Engineer: The target is a DUF2087 domain-containing protein from Proteinivorax, with this sequence: MNEIFETTQAQQEKIIKNYFEENEKLKLKQMPAKQKRKAVILKRIAEEFNPDSKYTEKEVNDLIENIYPDYVTIRRYLIEFGFMERTKDGSKYWIKR

The starting binder is this nanobody: QVQLVETGGGLVQTGGSLRLSCKASGRLSDLVSIGWFRQAPGKERDFVAKIGLLFGLITYADSVKGRFTISRDNASNMVYLLMNNLKPEDTAVYYCAARTPLAAILKYGTPKVYWGQGTQVTVSS

How does it sit on the target?

Analyst: All structures and binding changes here are computed, not measured. Numbering runs sequentially along each chain, without an antibody scheme.

In the binder's CDR2 loop, Leu54, Phe55 and Leu57 lie against the target helix around Lys43 to Glu47. CDR3 gathers around target Glu48, with a salt bridge from Arg99, packing from Pro101 and backbone hydrogen bonds from Leu102 and Ala103. Binder Leu106 rests on target Tyr55 and Glu59, while framework residues Tyr60, Asp62 and Lys65 make polar contacts with target Glu13 and Lys17.

Engineer: Is the binder variant with Arg99 to Leu and Leu106 to Ala a gain or a loss?

Analyst: A large predicted loss. Leucine cannot replace the salt bridge to target Glu48, and alanine falls short of target Tyr55 and Glu59. Either swap could be responsible. The starting design remains the template, the best so far and the base for further swaps.

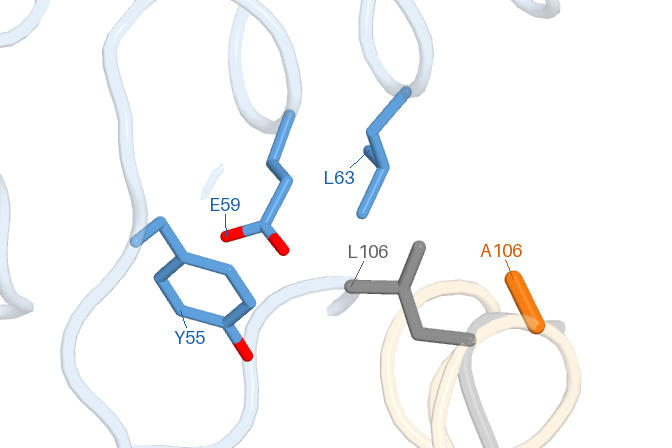
Binder Leu106 to Ala, with the old side chain gray, the new one orange, and target Tyr55, Glu59 and Leu63 blue. The close-ups each come from a single predicted structure, whose polar contacts are dashed; the text follows the consensus of the predictions, so the two can differ.

Engineer: What's the binding outcome of Leu57 to Gly?

Analyst: A steep reduction in modelled binding. Leucine nestles among target Gln12, Ile16, Lys43, Arg44 and Glu47, whereas the glycine cannot be placed reliably. Even charged side chains have greasy stems, and covering them probably helps anchor CDR2.

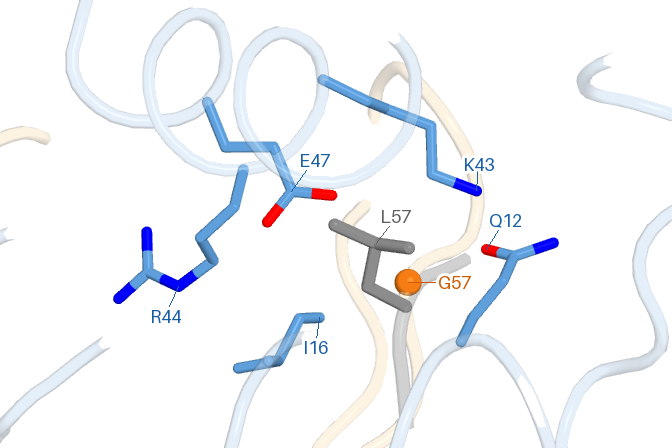
Binder Leu57 to Gly beside target Gln12, Ile16, Lys43, Arg44 and Glu47.

Engineer: With Leu28 to Val and Leu102 to Arg, does the binder become less sticky?

Analyst: No, it is predicted to become stickier, and both swaps enter the template. Position 28, in CDR1, has no lasting target contact either way. Arg102 leaves the leucine's patch on target Leu63, Asn66 and Ile67 and forms salt bridges with target Glu22 and Glu48, though near the positive Arg44. The bridges look attractive, but neither swap can be credited alone.

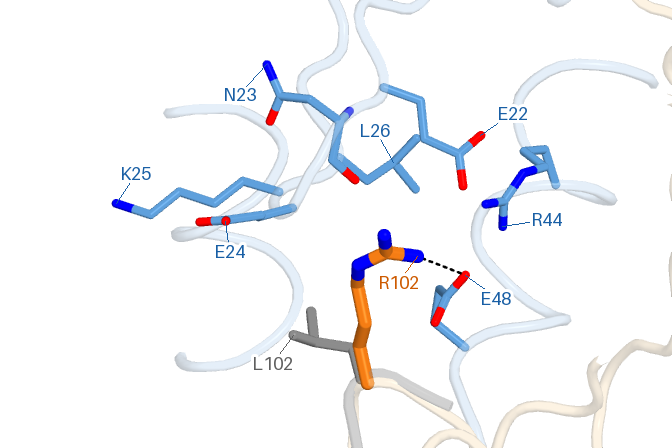
Binder Leu102 to Arg beside target Glu22, Asn23, Leu26, Arg44 and Glu48.

Engineer: Does Pro101 to Asn cost us anything?

Analyst: Yes, computed binding drops. Asparagine still touches target Glu48 and Asn50 but loses Phe49, and binder Arg102 loses its bridge to target Glu22. Proline's ring may help position this stretch of the loop.

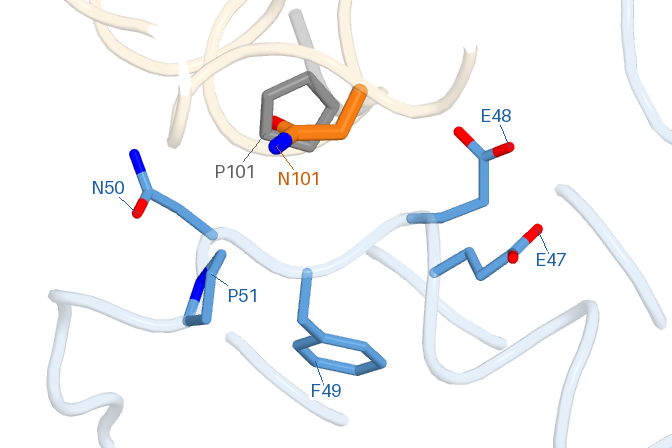
Binder Pro101 to Asn beside target Glu48, Phe49 and Asn50.

Engineer: Characterise the outcome of Leu54 to Gly with Arg99 to Lys.

Analyst: Severely impaired binding is predicted. Glycine only grazes target Glu47, where leucine packs, and lysine fails to keep the bridge to target Glu48 despite its charge. Binder Pro101 and Ala103 also lose their hold on that glutamate. New CDR2 backbone hydrogen bonds to target Glu47 apparently cannot compensate.

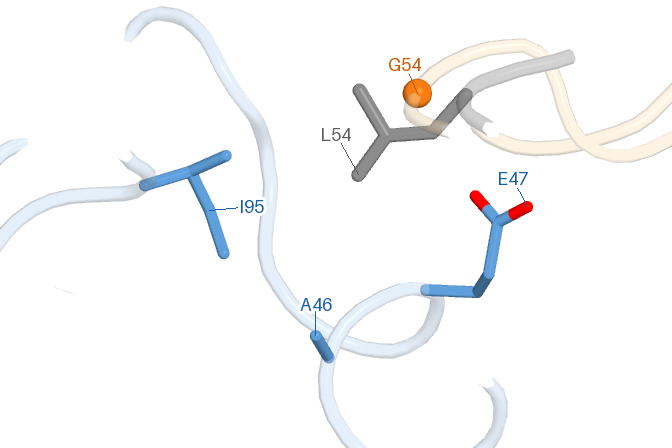
Binder Leu54 to Gly beside target Ala46, Glu47 and Ile95.

Engineer: What verdict would you give Gly52 to Ser with Pro101 to Leu?

Analyst: Unfavourable; expected binding falls sharply. Serine turns a faint contact with target Glu47 into a hydrogen bond. However, Leu101 loses target Phe49, and binder Arg102 and Ala103 lose backbone hydrogen bonds to target Glu48. A disturbed CDR3 is a plausible cause, though the swaps are not separated.

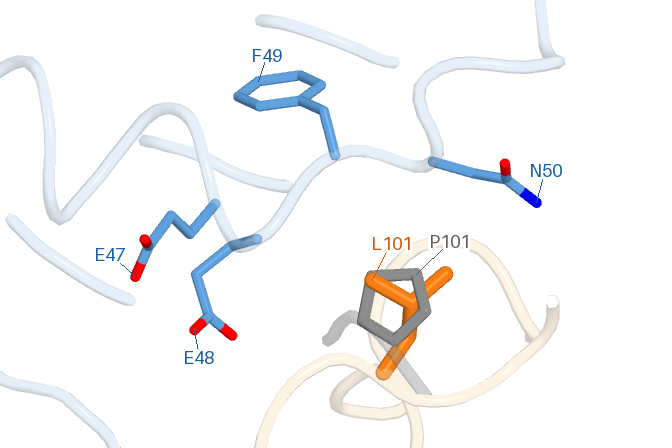
Binder Pro101 to Leu beside target Glu47, Glu48, Phe49 and Asn50.

Engineer: Is Phe55 to Gly a gain or a loss, in your view?

Analyst: A heavy loss, by prediction. The ring covers target Lys43, Ala46 and Phe83, while glycine offers just a backbone hydrogen bond to that lysine. Binder Leu57 also slips off target Ile16, suggesting that the ring helps seat its neighbours.

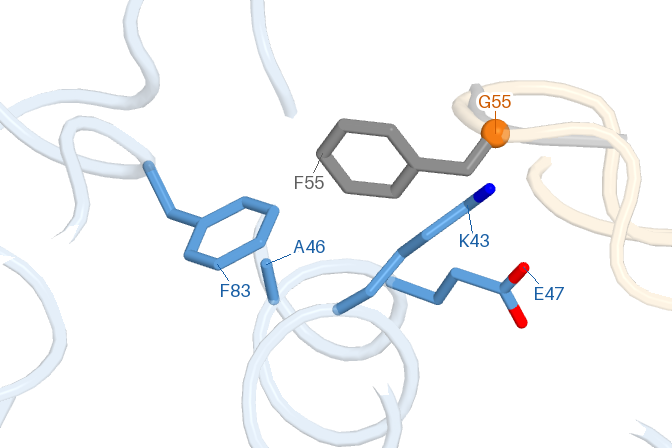
Binder Phe55 to Gly beside target Lys43, Ala46, Glu47 and Phe83.

Engineer: What's the binding outcome of Val32 to Ala?

Analyst: A predicted improvement, so Ala32 joins the template. Valine brushes target Glu47 and Phe49, and alanine brushes only the glutamate. These contacts do not explain the gain, although a smaller CDR1 residue might let nearby loops settle.

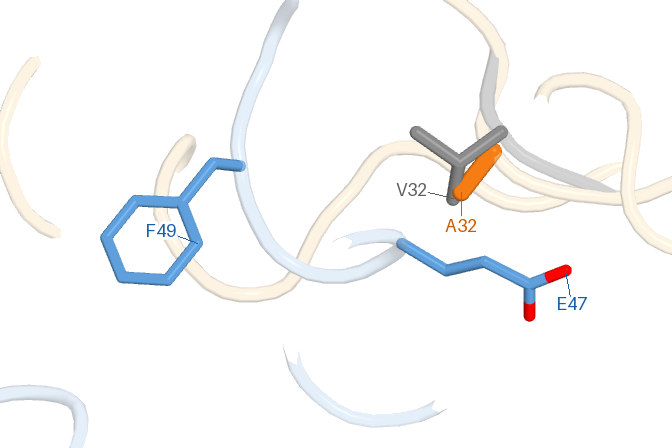
Binder Val32 to Ala beside target Glu47 and Phe49.

Engineer: With Ser29 to Asn and Leu57 to Ser, does the binder become less sticky?

Analyst: Yes, far less sticky, as modelled. Binder position 29 stays at the fringe, near target Asp52. Ser57 hydrogen-bonds to target Glu47 but gives up leucine's broad packing. Together with the glycine result, this suggests that the site needs nonpolar bulk.

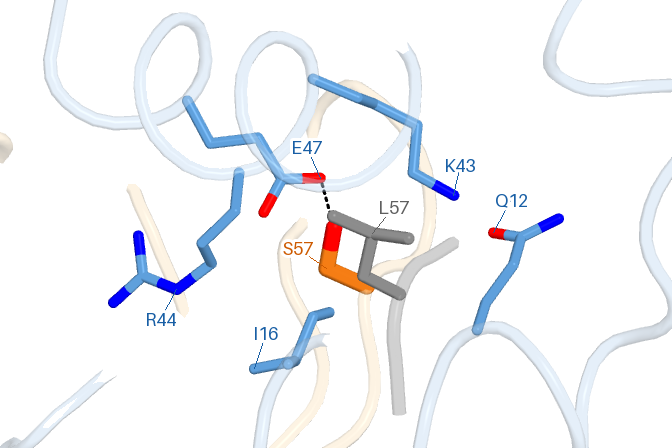
Binder Leu57 to Ser beside target Gln12, Ile16, Lys43, Arg44 and Glu47.

Engineer: Does Ala103 to Tyr cost us anything?

Analyst: Yes, binding is predicted to weaken. Tyrosine reaches target Leu63, Asn66 and Ile67, but sacrifices alanine's backbone hydrogen bond with target Glu48 and its fit against Phe49 and Tyr55. A small side chain probably lets the two backbones approach.

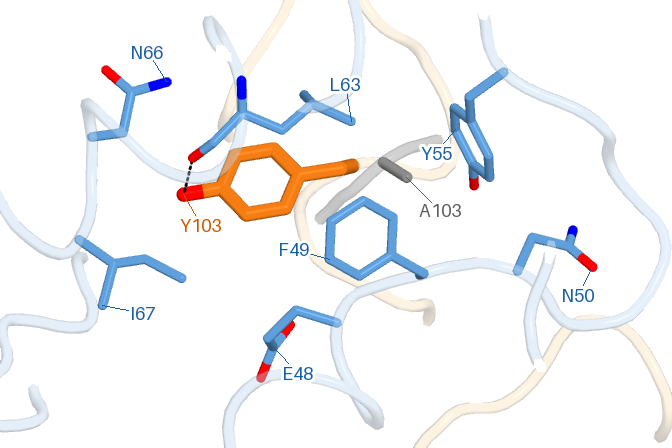
Binder Ala103 to Tyr beside target Glu48, Phe49, Tyr55, Leu63, Asn66 and Ile67.

Engineer: Characterise the outcome of Lys50 to Arg.

Analyst: Computed binding is essentially unchanged. The salt bridge moves from target Glu22 to Glu47, and the like charge of target Arg44 remains close. It looks like an even trade, and the template keeps lysine.

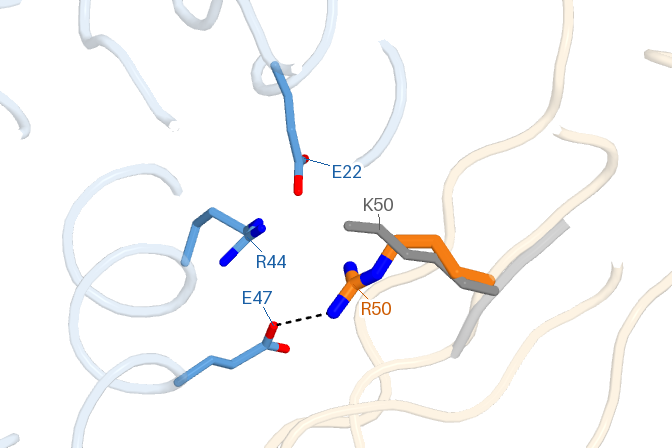
Binder Lys50 to Arg beside target Glu22, Arg44 and Glu47.

Engineer: What verdict would you give Arg102 to Gly with Leu106 to Gln?

Analyst: Unfavourable; predicted binding goes down. Glycine preserves the backbone hydrogen bonds to target Glu48 but loses arginine's salt bridges and packing. The polar glutamine lets go of target Tyr55 and Glu59. Both losses may contribute.

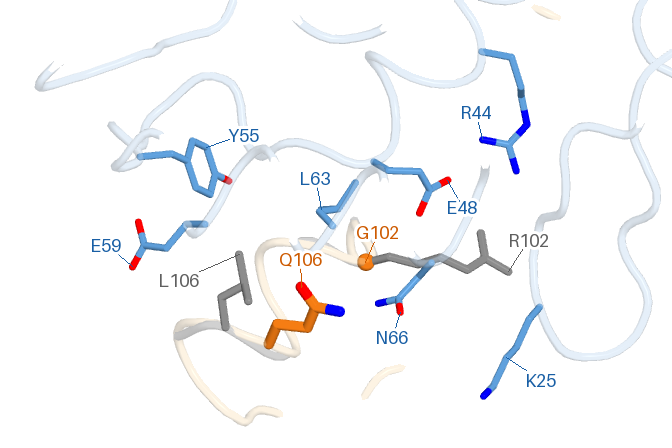
Binder Arg102 to Gly and Leu106 to Gln beside target Arg44, Glu48, Tyr55 and Glu59.

Engineer: Is Leu54 to Ile with Leu106 to Phe a gain or a loss?

Analyst: A loss in modelled binding. Ile54 touches target Pro51 instead of Ala46, Glu47 and Ile95. Phe106 retains target Tyr55 and Glu59 and adds Ser53, and other CDR3 contacts appear. Both swaps stay hydrophobic, so shape seems to matter at one position or both.

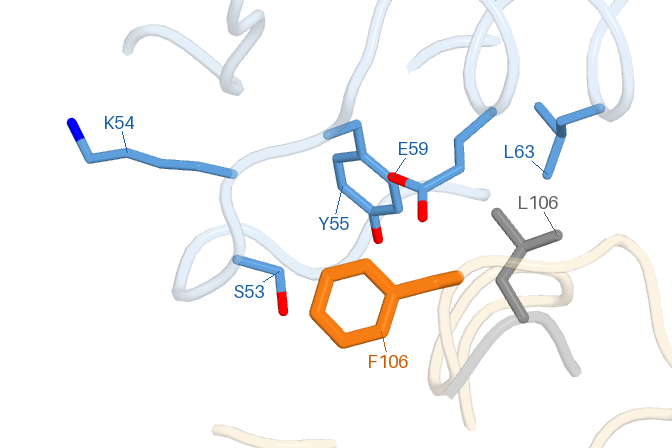
Binder Leu106 to Phe beside target Ser53, Tyr55 and Glu59.

Engineer: What's the binding outcome of Ser29 to Asn with Pro101 to Arg?

Analyst: No meaningful shift is predicted, so neither is kept. Asn29 gains a hydrogen bond to target Asp52. Arg101 lies against target Glu48 and Asn50, as proline does, and bonds to the target backbone at Glu47 and Phe49. Meanwhile, binder Tyr60 and Asp62 lose target Lys17, perhaps cancelling those gains.

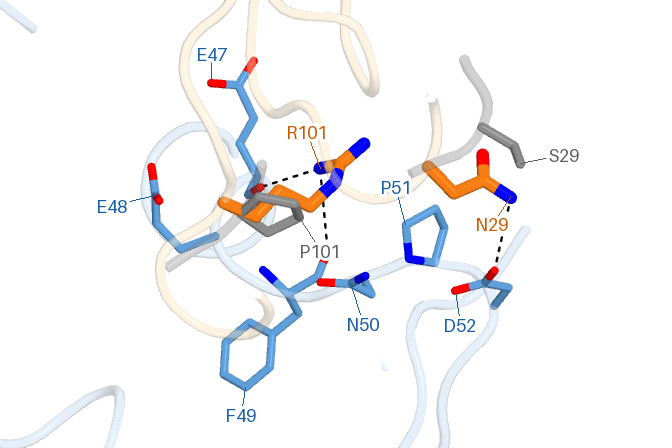
Binder Pro101 to Arg and Ser29 to Asn beside the target stretch from Glu47 to Asp52.

Engineer: With Ala32 to Gly, does the binder become less sticky?

Analyst: No, it is expected to be about equally sticky, and alanine stays. A marginal contact with target Glu47 disappears while binder Phe55 picks up contacts there. Alanine's methyl group seems to contribute little directly.

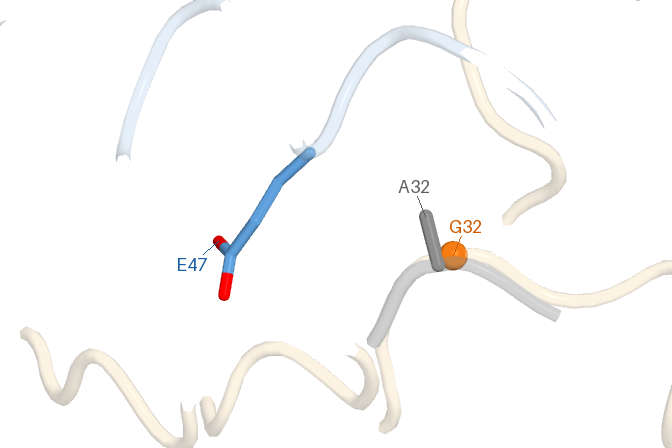
Binder Ala32 to Gly beside target Glu47.

Engineer: Does Pro101 to Asp cost us anything?

Analyst: Yes, a great deal of predicted binding. Aspartate keeps target Asn50 but loses Glu48 and Phe49, and binder Leu106 lifts off target Tyr55 and Glu59. Repulsion from target Glu47 and Glu48 may explain why it fares worse than the neutral asparagine.

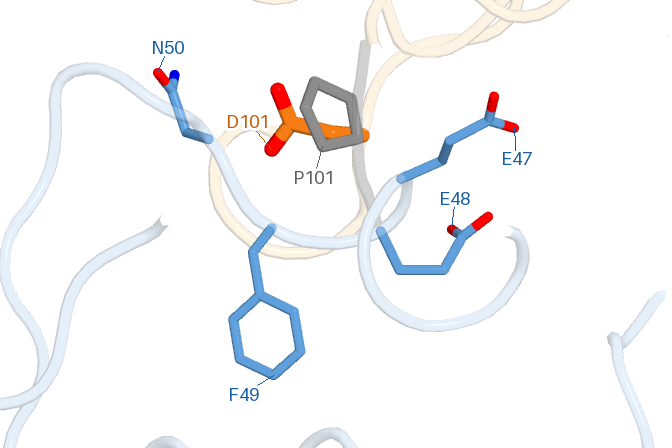
Binder Pro101 to Asp beside target Glu47, Glu48, Phe49 and Asn50.

Engineer: Characterise the outcome of Arg102 to Leu.

Analyst: Improved binding is predicted, and leucine returns to the template. It gives up the salt bridges, keeps the backbone bonds to target Glu48 and regains target Leu63, Asn66 and Ile67. Covering that largely nonpolar patch and avoiding target Arg44 may outweigh the bridges. This hints that binder Val28 drives the earlier paired gain, although it is never tested alone and position 32 now differs.

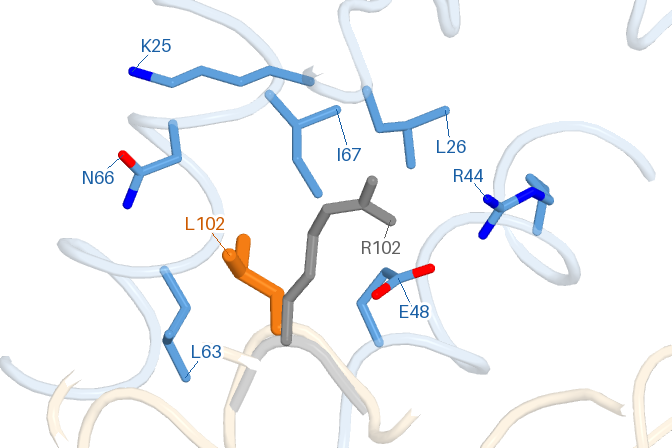
Binder Arg102 to Leu beside target Arg44, Glu48, Leu63, Asn66 and Ile67.

Engineer: Which design is best overall?

Analyst: The current template: QVQLVETGGGLVQTGGSLRLSCKASGRVSDLASIGWFRQAPGKERDFVAKIGLLFGLITYADSVKGRFTISRDNASNMVYLLMNNLKPEDTAVYYCAARTPLAAILKYGTPKVYWGQGTQVTVSS

It differs from the start only by Leu28 to Val and Val32 to Ala, yet its predicted binding is far better and its interface is confidently modelled. Neither residue makes much target contact, so the benefit may be indirect.

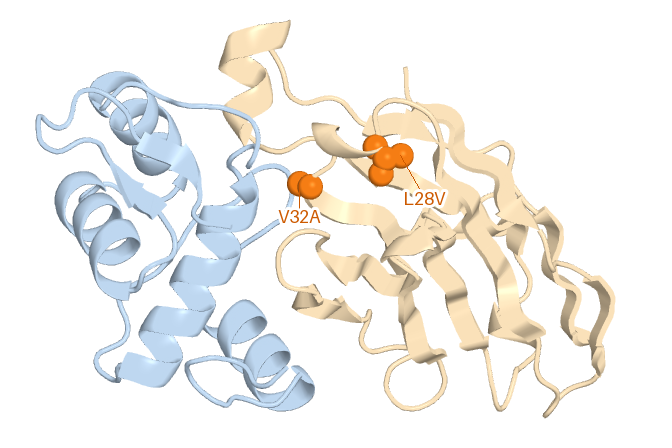
The final complex, with the target pale blue, the binder pale orange, and the Leu28 to Val and Val32 to Ala side chains as orange spheres.

Engineer: What does this target want from a binder?

Analyst: The predictions favour hydrophobic bulk in CDR2, most clearly Phe55 and Leu57, against the target helix around Lys43 to Glu47. In CDR3 they favour a backbone bonded to target Glu48, with proline at 101, leucine over arginine at 102 and a small residue at 103. Binder Leu54, Arg99 and Leu106 look worth keeping, though that evidence comes from paired swaps. Binder position 50 accepts lysine or arginine, and position 32 prefers something smaller than valine.

They disfavour stripping the CDR2 side chains, placing an acid at binder position 101 or crowding position 103. Even on this highly charged surface, new polar contacts are generally a poor exchange for well-fitted nonpolar packing.